Researcher: One phenylalanine on a helix of the target, a bacterial AAA domain-containing protein, lies against all three binding loops (CDRs) of our starting nanobody.

The target sequence: MGAGKSTKSKEIAVNKNAVLLSEDEWLSSLYPNQIESFEDYLKFSAQIKPLVKKHVQNILSVGTDVVMDFPANTQGQRKWFLELVLDVNSSHQLIYLNLTNE

The starting nanobody: QVQLVESGGGLVQPGGSLRLSCAASRSIFDAYDMGWYRQAPGKERESVASHFLSGRIIYADSVKGRFTISRDNAKNTVYLQMNSLKPEDTAVYYCTTADTDRAKISWGQGTQVTVSS

Modelled complex:
Amino acid sequence: MGAGKSTKSKEIAVNKNAVLLSEDEWLSSLYPNQIESFEDYLKFSAQIKPLVKKHVQNILSVGTDVVMDFPANTQGQRKWFLELVLDVNSSHQLIYLNLTNE
Amino acid sequence: QVQLVESGGGLVQPGGSLRLSCAASRSIFDAYDMGWYRQAPGKERESVASHFLSGRIIYADSVKGRFTISRDNAKNTVYLQMNSLKPEDTAVYYCTTADTDRAKISWGQGTQVTVSS
């Protein structure tokens, strides 16, 4: 049934013994009550991306799978995920979810 | 170029209601967060309501409880239901999308909402 993307991401992370990274968790923890507009979201999303990238690459490099609960519905969003993996020369999985409309 | 087509604006008495519509192509509707901004005369544009693809919804404090944003996936349309309208709500209302790849907000042409006795 309609479990949300974040619920599904948590299930996958547990089942695969993977590290889960959540955009909402990072943004709400780092910028509490500061995201009130698309300008805020775009600004803060851009600020965390370099740090998230390094963190994911480090996790993959030590042999652990990663599930990313981040936007993945556009080619550009998915390209960013591909770039994370290509820079690390790793065979471990980076997992992300597209949402489909019902 | 992102195409967003707003409709539903008009003149209404205080306390009245209007529903704004924003139609987008399926590729835009499926791919981007969508929302509404407004710009009153002599003021900067401000966020009114944001509907994230995740399902998260954010409202400006000034409209909470009076405005509701929703999506109709079959029509590729986002709505803004505006109830209990006040003169302070008078503005041009813009449908918007957020593109995190380009760190860019795209704007529709705008629709005028005027709340006046």

Modeller: That is the target's F38, flanked by E39, Y41 and L42. Numbering runs sequentially along each chain, without an antibody scheme. Everything said here about structures and binding is computed, not measured.

Researcher: Every swap is in the nanobody, made on the baseline, our best design so far. What about T97F and T100D in CDR3?

Modeller: T97 grazes the target's F38, while T100 rests on its Y41 and L42 and hydrogen-bonds to its Q77. The modelled interaction gets stronger, and this becomes the baseline. F97 still only grazes F38. D100 leaves Y41 and L42 but bonds to and packs against Q77. A carboxylate plausibly suits that amide, though either swap could be responsible.

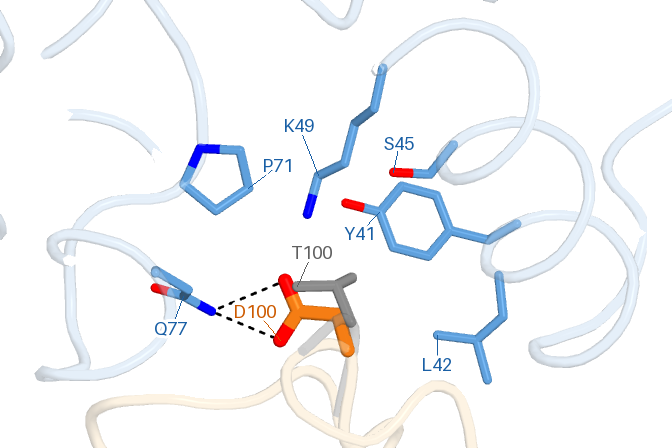
T100D near target Y41, L42 and Q77, with the old side chain gray, the new one orange and target residues blue. Here and below, any dashes link polar atoms that lie close in one sampled model; a bond that most other predictions lack is treated as absent in the text.

Researcher: And Y32R in CDR1 with D101Y in CDR3?

Modeller: Y32 lies against the target's T74. D101 hydrogen-bonds to T74 and the backbone of target Q77, and touches G76. Predicted binding weakens sharply, leaving no reliable pose. Tyrosine may be too large for the aspartate's polar niche.

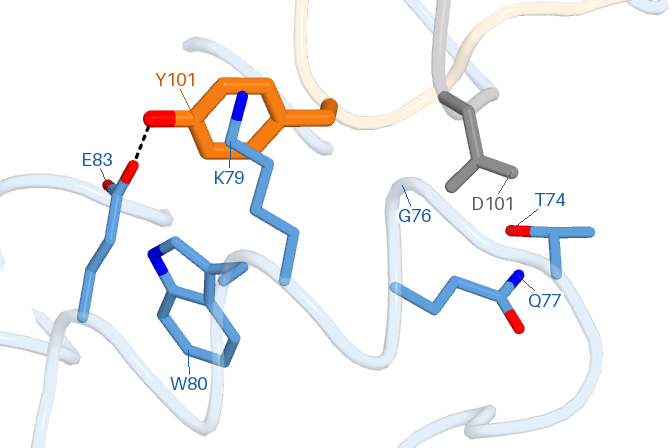
D101Y with target T74, G76 and Q77.

Researcher: How do G35L in CDR1 and F97I fare?

Modeller: Both old residues only skim the target's F38. The modelled interaction gets much weaker, with no dependable placement. Glycine may leave room that leucine fills, but that is conjecture.

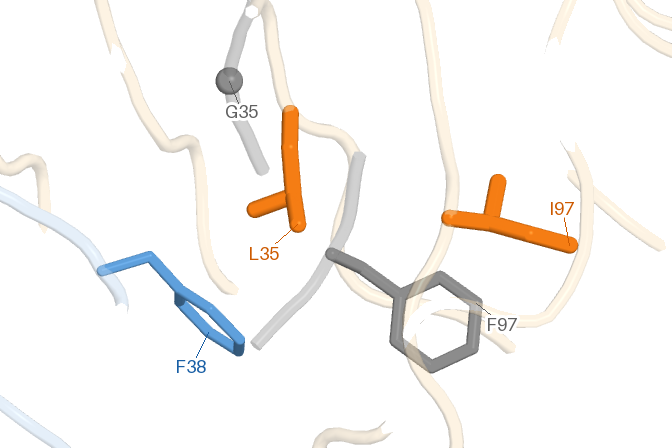
G35L and F97I beside target F38.

Researcher: Take A31Q in CDR1 and D99P in CDR3.

Modeller: A31 brushes the target's N73, T74 and Q77, and D99 its L42. The pair is predicted to weaken binding greatly, and the pose is uncertain. Proline could distort CDR3; such light contacts explain little.

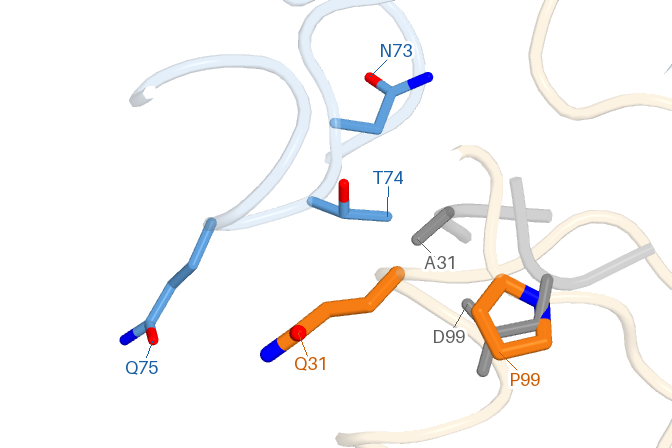
A31Q and D99P near target N73, T74 and Q75.

Researcher: What happens with Y32S plus S54Y in CDR2?

Modeller: Y32 covers the target's T74, and S54 sits at the fringe of its G2, A3 and D24. Modelled binding is far weaker, without a settled pose. Losing one ring may remove packing, or adding the other may cause crowding.

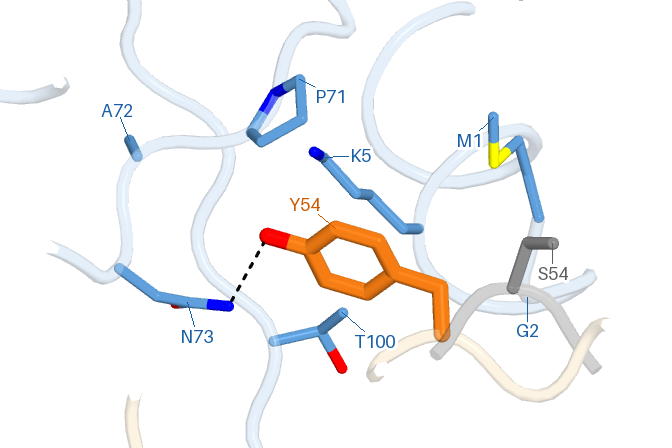
S54Y near target M1, G2 and N73.

Researcher: Suppose we combine S50F in CDR2 with D101L.

Modeller: S50 touches the target's F38, and D101 bonds to its T74 and Q77. This mutant is predicted to weaken binding severely and cannot be placed with confidence. Leucine's side chain cannot hydrogen-bond, and phenylalanine may crowd F38.

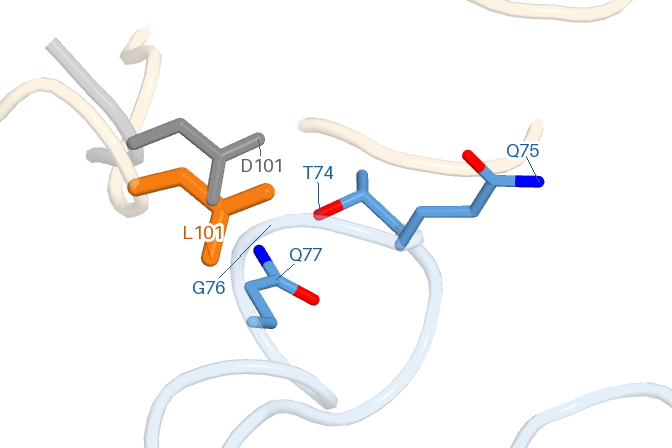
D101L overlaid on the baseline pose, with target T74, G76 and Q77.

Researcher: And L53M in CDR2 with D101G?

Modeller: L53 grazes the target's G2 and N73, while D101 holds its T74 and Q77. The modelled interaction gets weaker. M53 just brushes target N73 and N101, and G101 makes no lasting contact. The missing hydrogen bonds are the likelier cause.

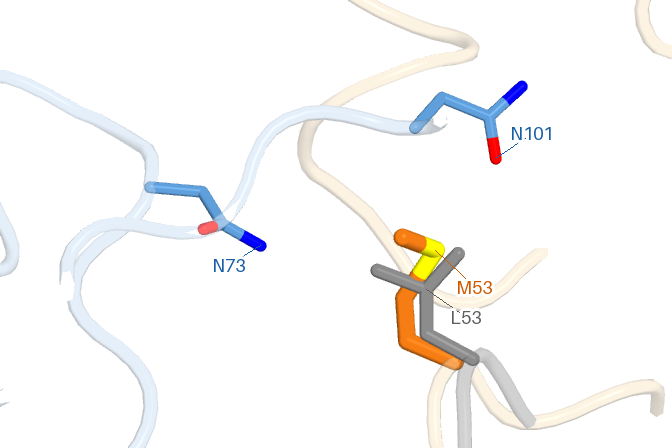
L53M beside target N73 and N101.

Researcher: What do I58E in CDR2 and I105P in CDR3 do?

Modeller: I58 leans on the target's E36, and I105 on its F38 and E39. Predicted binding falls steeply, and no trustworthy pose emerges. Glutamate could repel E36, while proline could disturb the backbone beside F38.

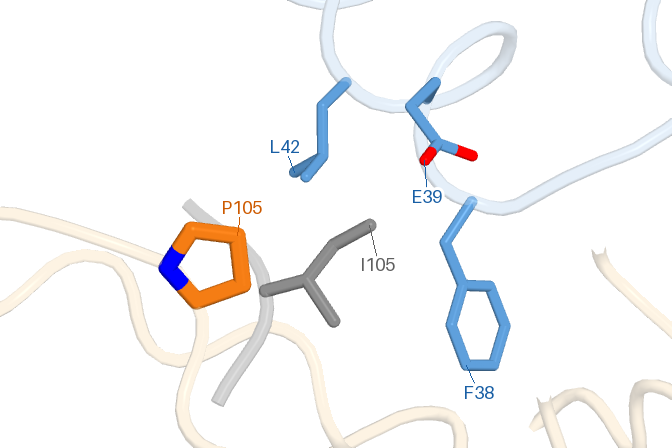
I105P overlaid on the baseline pose, with target F38, E39 and L42.

Researcher: How about A31P and L53I?

Modeller: Both old residues lightly touch the target's N73, with A31 also near its T74 and Q77, and L53 near its G2. The modelled interaction becomes much weaker and the docking unclear. The contacts don't explain this, though proline might reshape CDR1.

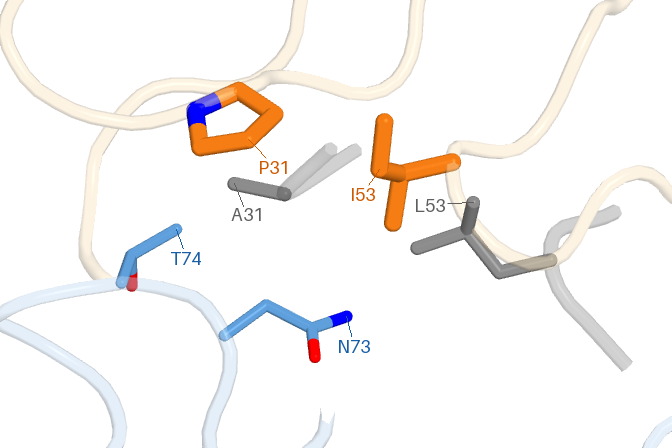
A31P and L53I with target N73 and T74.

Researcher: Consider A98V and D100Y, both in CDR3.

Modeller: A98 nestles against the target's F38 and L42, and D100 bonds to its Q77. These swaps are predicted to weaken binding. V98 keeps its partners, but Y100 trades Q77 for target Y41 and L42. The nanobody's D101 moves its backbone hydrogen bond from Q77 to G76, and its framework Y37 loses one to F38. The added packing apparently fails to repay those polar losses.

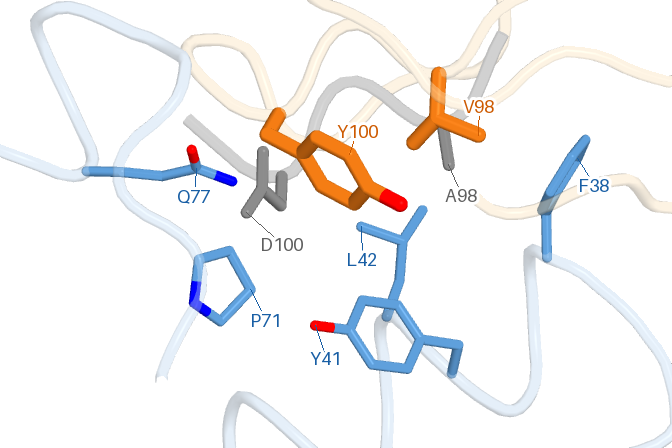
D100Y and A98V among target F38, Y41, L42 and Q77.

Researcher: What of G35E with S54A?

Modeller: G35 is just within reach of the target's F38, and S54 of its G2, A3 and D24. Modelled binding weakens drastically, with no credible pose. As with leucine, position 35 may lack room for a side chain, though neither swap there stands alone.

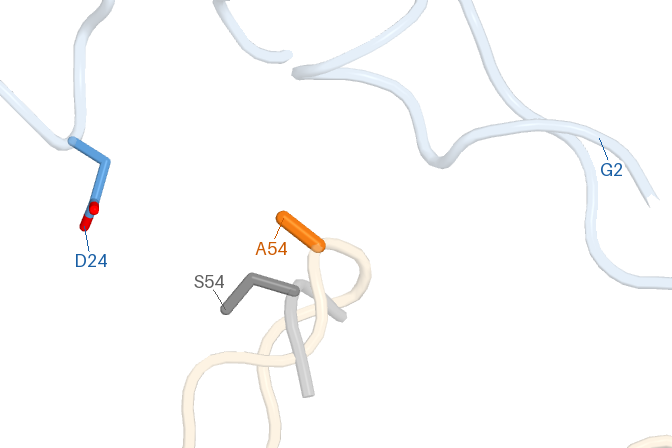
S54A beside target G2 and D24.

Researcher: And F52V in CDR2 with D99F?

Modeller: F52 presses on the target's F38 and Y41, while D99 hardly meets its L42. The predicted interaction gets far weaker, and the nanobody finds no clear position. Valine probably cannot fill the ring's place in that aromatic cluster.

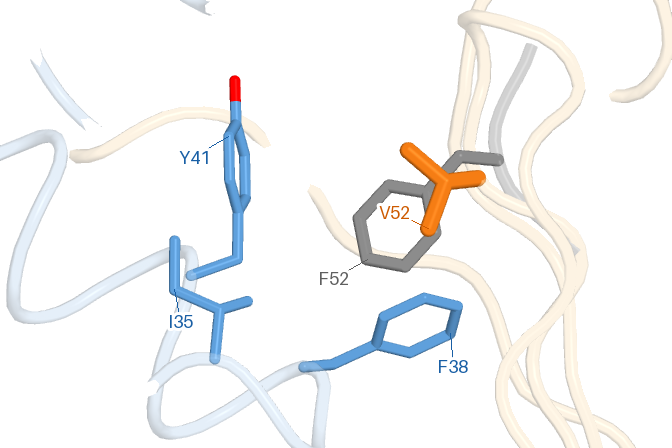
F52V overlaid on the baseline pose, with target I35, F38 and Y41.

Researcher: Where do I58Y and D101R lead?

Modeller: I58 contacts the target's E36, and D101 its T74, G76 and Q77. They are predicted to weaken binding heavily, leaving the pose unresolved. Arginine's side chain donates hydrogen bonds where aspartate accepts them, a possible mismatch.

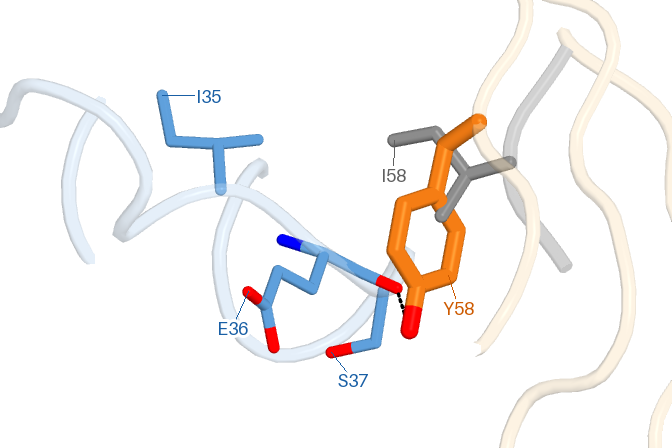
I58Y alongside target I35, E36 and S37.

Researcher: What about the neighbours D100I and D101S?

Modeller: Both aspartates bond to the target's Q77, and D101 also to its T74. The modelled interaction weakens. I100 settles on target Y41, L42 and P71, and S101 keeps only G76. Despite a new backbone bond from the nanobody's D30 to target N73, polar contact again seems worth more here than hydrophobic packing.

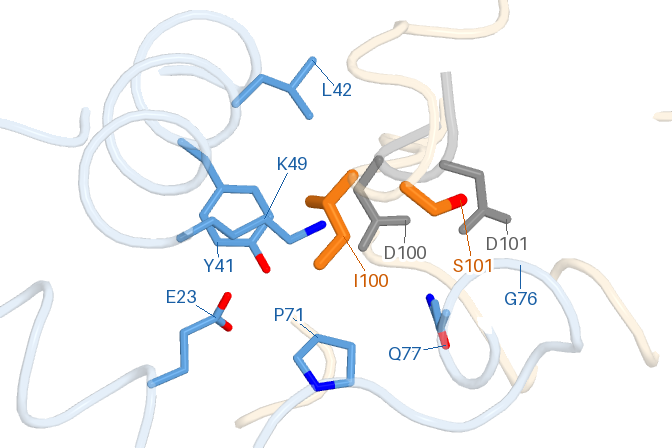
D100I and D101S with target Y41, L42, P71, G76 and Q77.

Researcher: How does L53R with F97M do?

Modeller: L53 skims the target's G2 and N73, and F97 its F38. Predicted binding gets much weaker, with no convincing pose. Contacts offer no explanation, so these residues may matter through the nanobody's own shape.

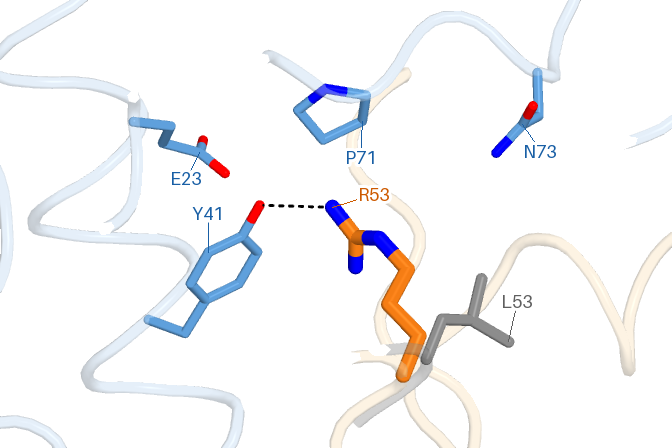
L53R near target E23, Y41, P71 and N73.

Researcher: And S50L with T96L in CDR3?

Modeller: S50 rests against the target's F38, which T96 only grazes. The mutant is predicted to weaken binding. Both leucines pack against F38, L50 also reaches target S37, and the nanobody's I58 slides from target E36 to I35. Extra bulk may nudge the binder out of its fit.

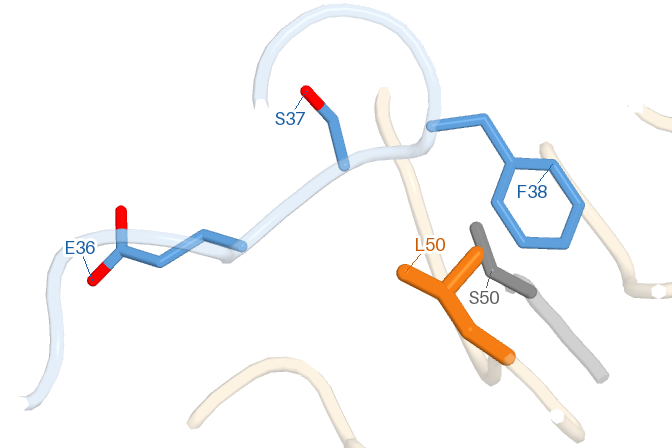
S50L with target E36, S37 and F38.

Researcher: What happens with D30I and D33P in CDR1?

Modeller: D30 brushes the target's N73, and D33 lies against its F38. The modelled interaction gets much stronger, making this the baseline. I30 packs against target N73 and L99, and its backbone bonds to N73. P33 meets both F38 and target Y41. The nanobody also gains hydrogen bonds from the A31 backbone to target Q77 and from S54 to target D24. Nonpolar side chains probably suit these surfaces better than charges, and proline may steady the loop, but the credit cannot be divided.

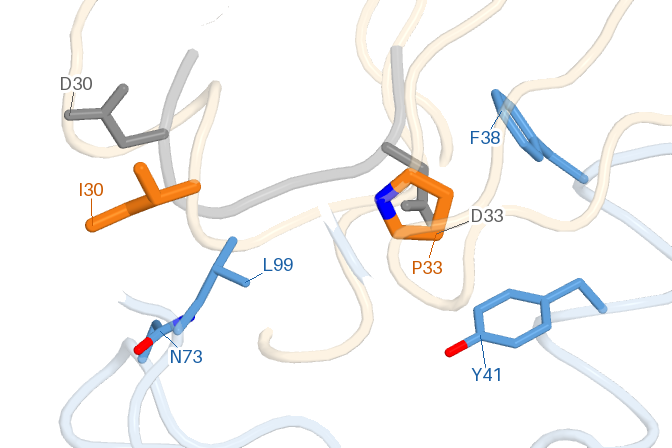
D30I and D33P with target F38, Y41, N73 and L99.

Researcher: How about Y32H and I105K?

Modeller: Y32 sits on the target's T74, and I105 on its F38 and E39. Predicted binding weakens greatly. H32 merely grazes T74 and target Q77, while K105 keeps F38 but loses E39 despite its opposite charge. Both positions seem to serve through packing.

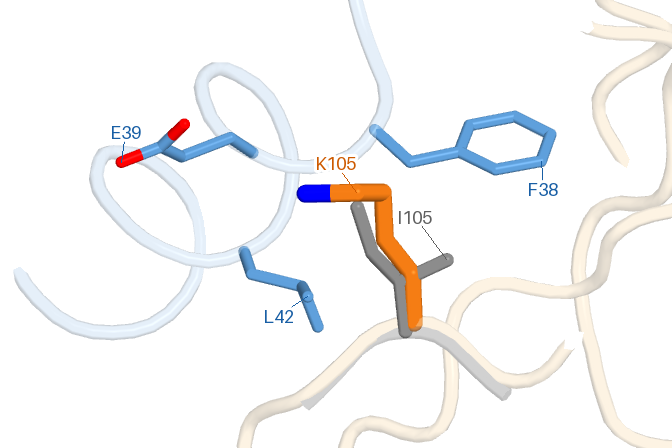
I105K beside target F38, E39 and L42.

Researcher: And I30T with P33H?

Modeller: I30 contacts the target's N73 and L99, and P33 its F38 and Y41. The modelled interaction gets weaker. T30 keeps the backbone bond but exchanges its packing partners for the target's T100. H33 retains both rings and adds a hydrogen bond to Y41, while the nanobody's I58 loses target I35. Reduced nonpolar packing or a looser loop could outweigh the new bond.

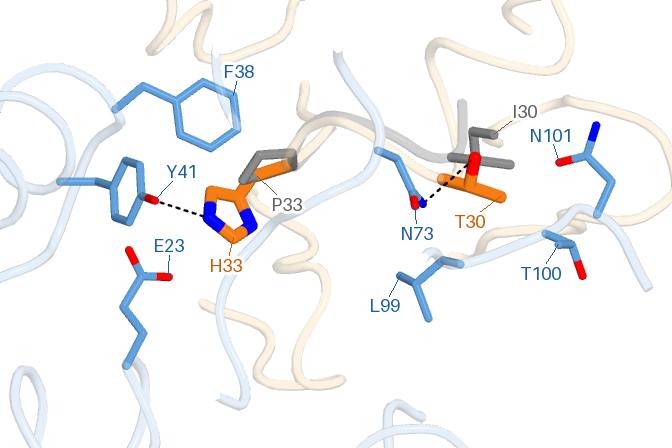
I30T and P33H with target F38, Y41, N73, L99 and T100.

Researcher: Which design is best overall?

Modeller: The one carrying D30I, D33P, T97F and T100D. It has a confidently modelled interface and much stronger predicted binding than the start.

Its sequence: QVQLVESGGGLVQPGGSLRLSCAASRSIFIAYPMGWYRQAPGKERESVASHFLSGRIIYADSVKGRFTISRDNAKNTVYLQMNSLKPEDTAVYYCTFADDDRAKISWGQGTQVTVSS

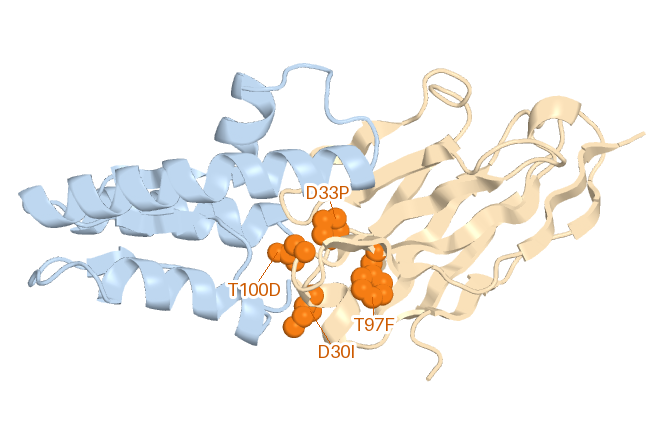
The final complex, with the target pale blue, the nanobody pale orange and changed side chains as orange spheres.

Researcher: So what does this target want from a binder?

Modeller: The predictions favor a close fit around the target's F38 and Y41, made by the nanobody's P33, aromatic F52 and small A98. Its Y37, S50, T96 and I105 complete the cover over F38, with Y37 also bonding to target E39. Along the target's N73 to Q77, they favor nonpolar I30, the ring of Y32, and hydrogen-bonding aspartates at binder positions 100 and 101. At the edge, the nanobody's S54 bonds to target D24, and its R56 forms a salt bridge there.

Because swaps come in pairs, lessons about single positions are inferences. Still, the predictions argue against enlarging binder positions 35, 50 or 96, shrinking 32 or 52, putting proline at 31, 99 or 105, and trading the hydrogen bonds at 100 and 101 for hydrophobic bulk.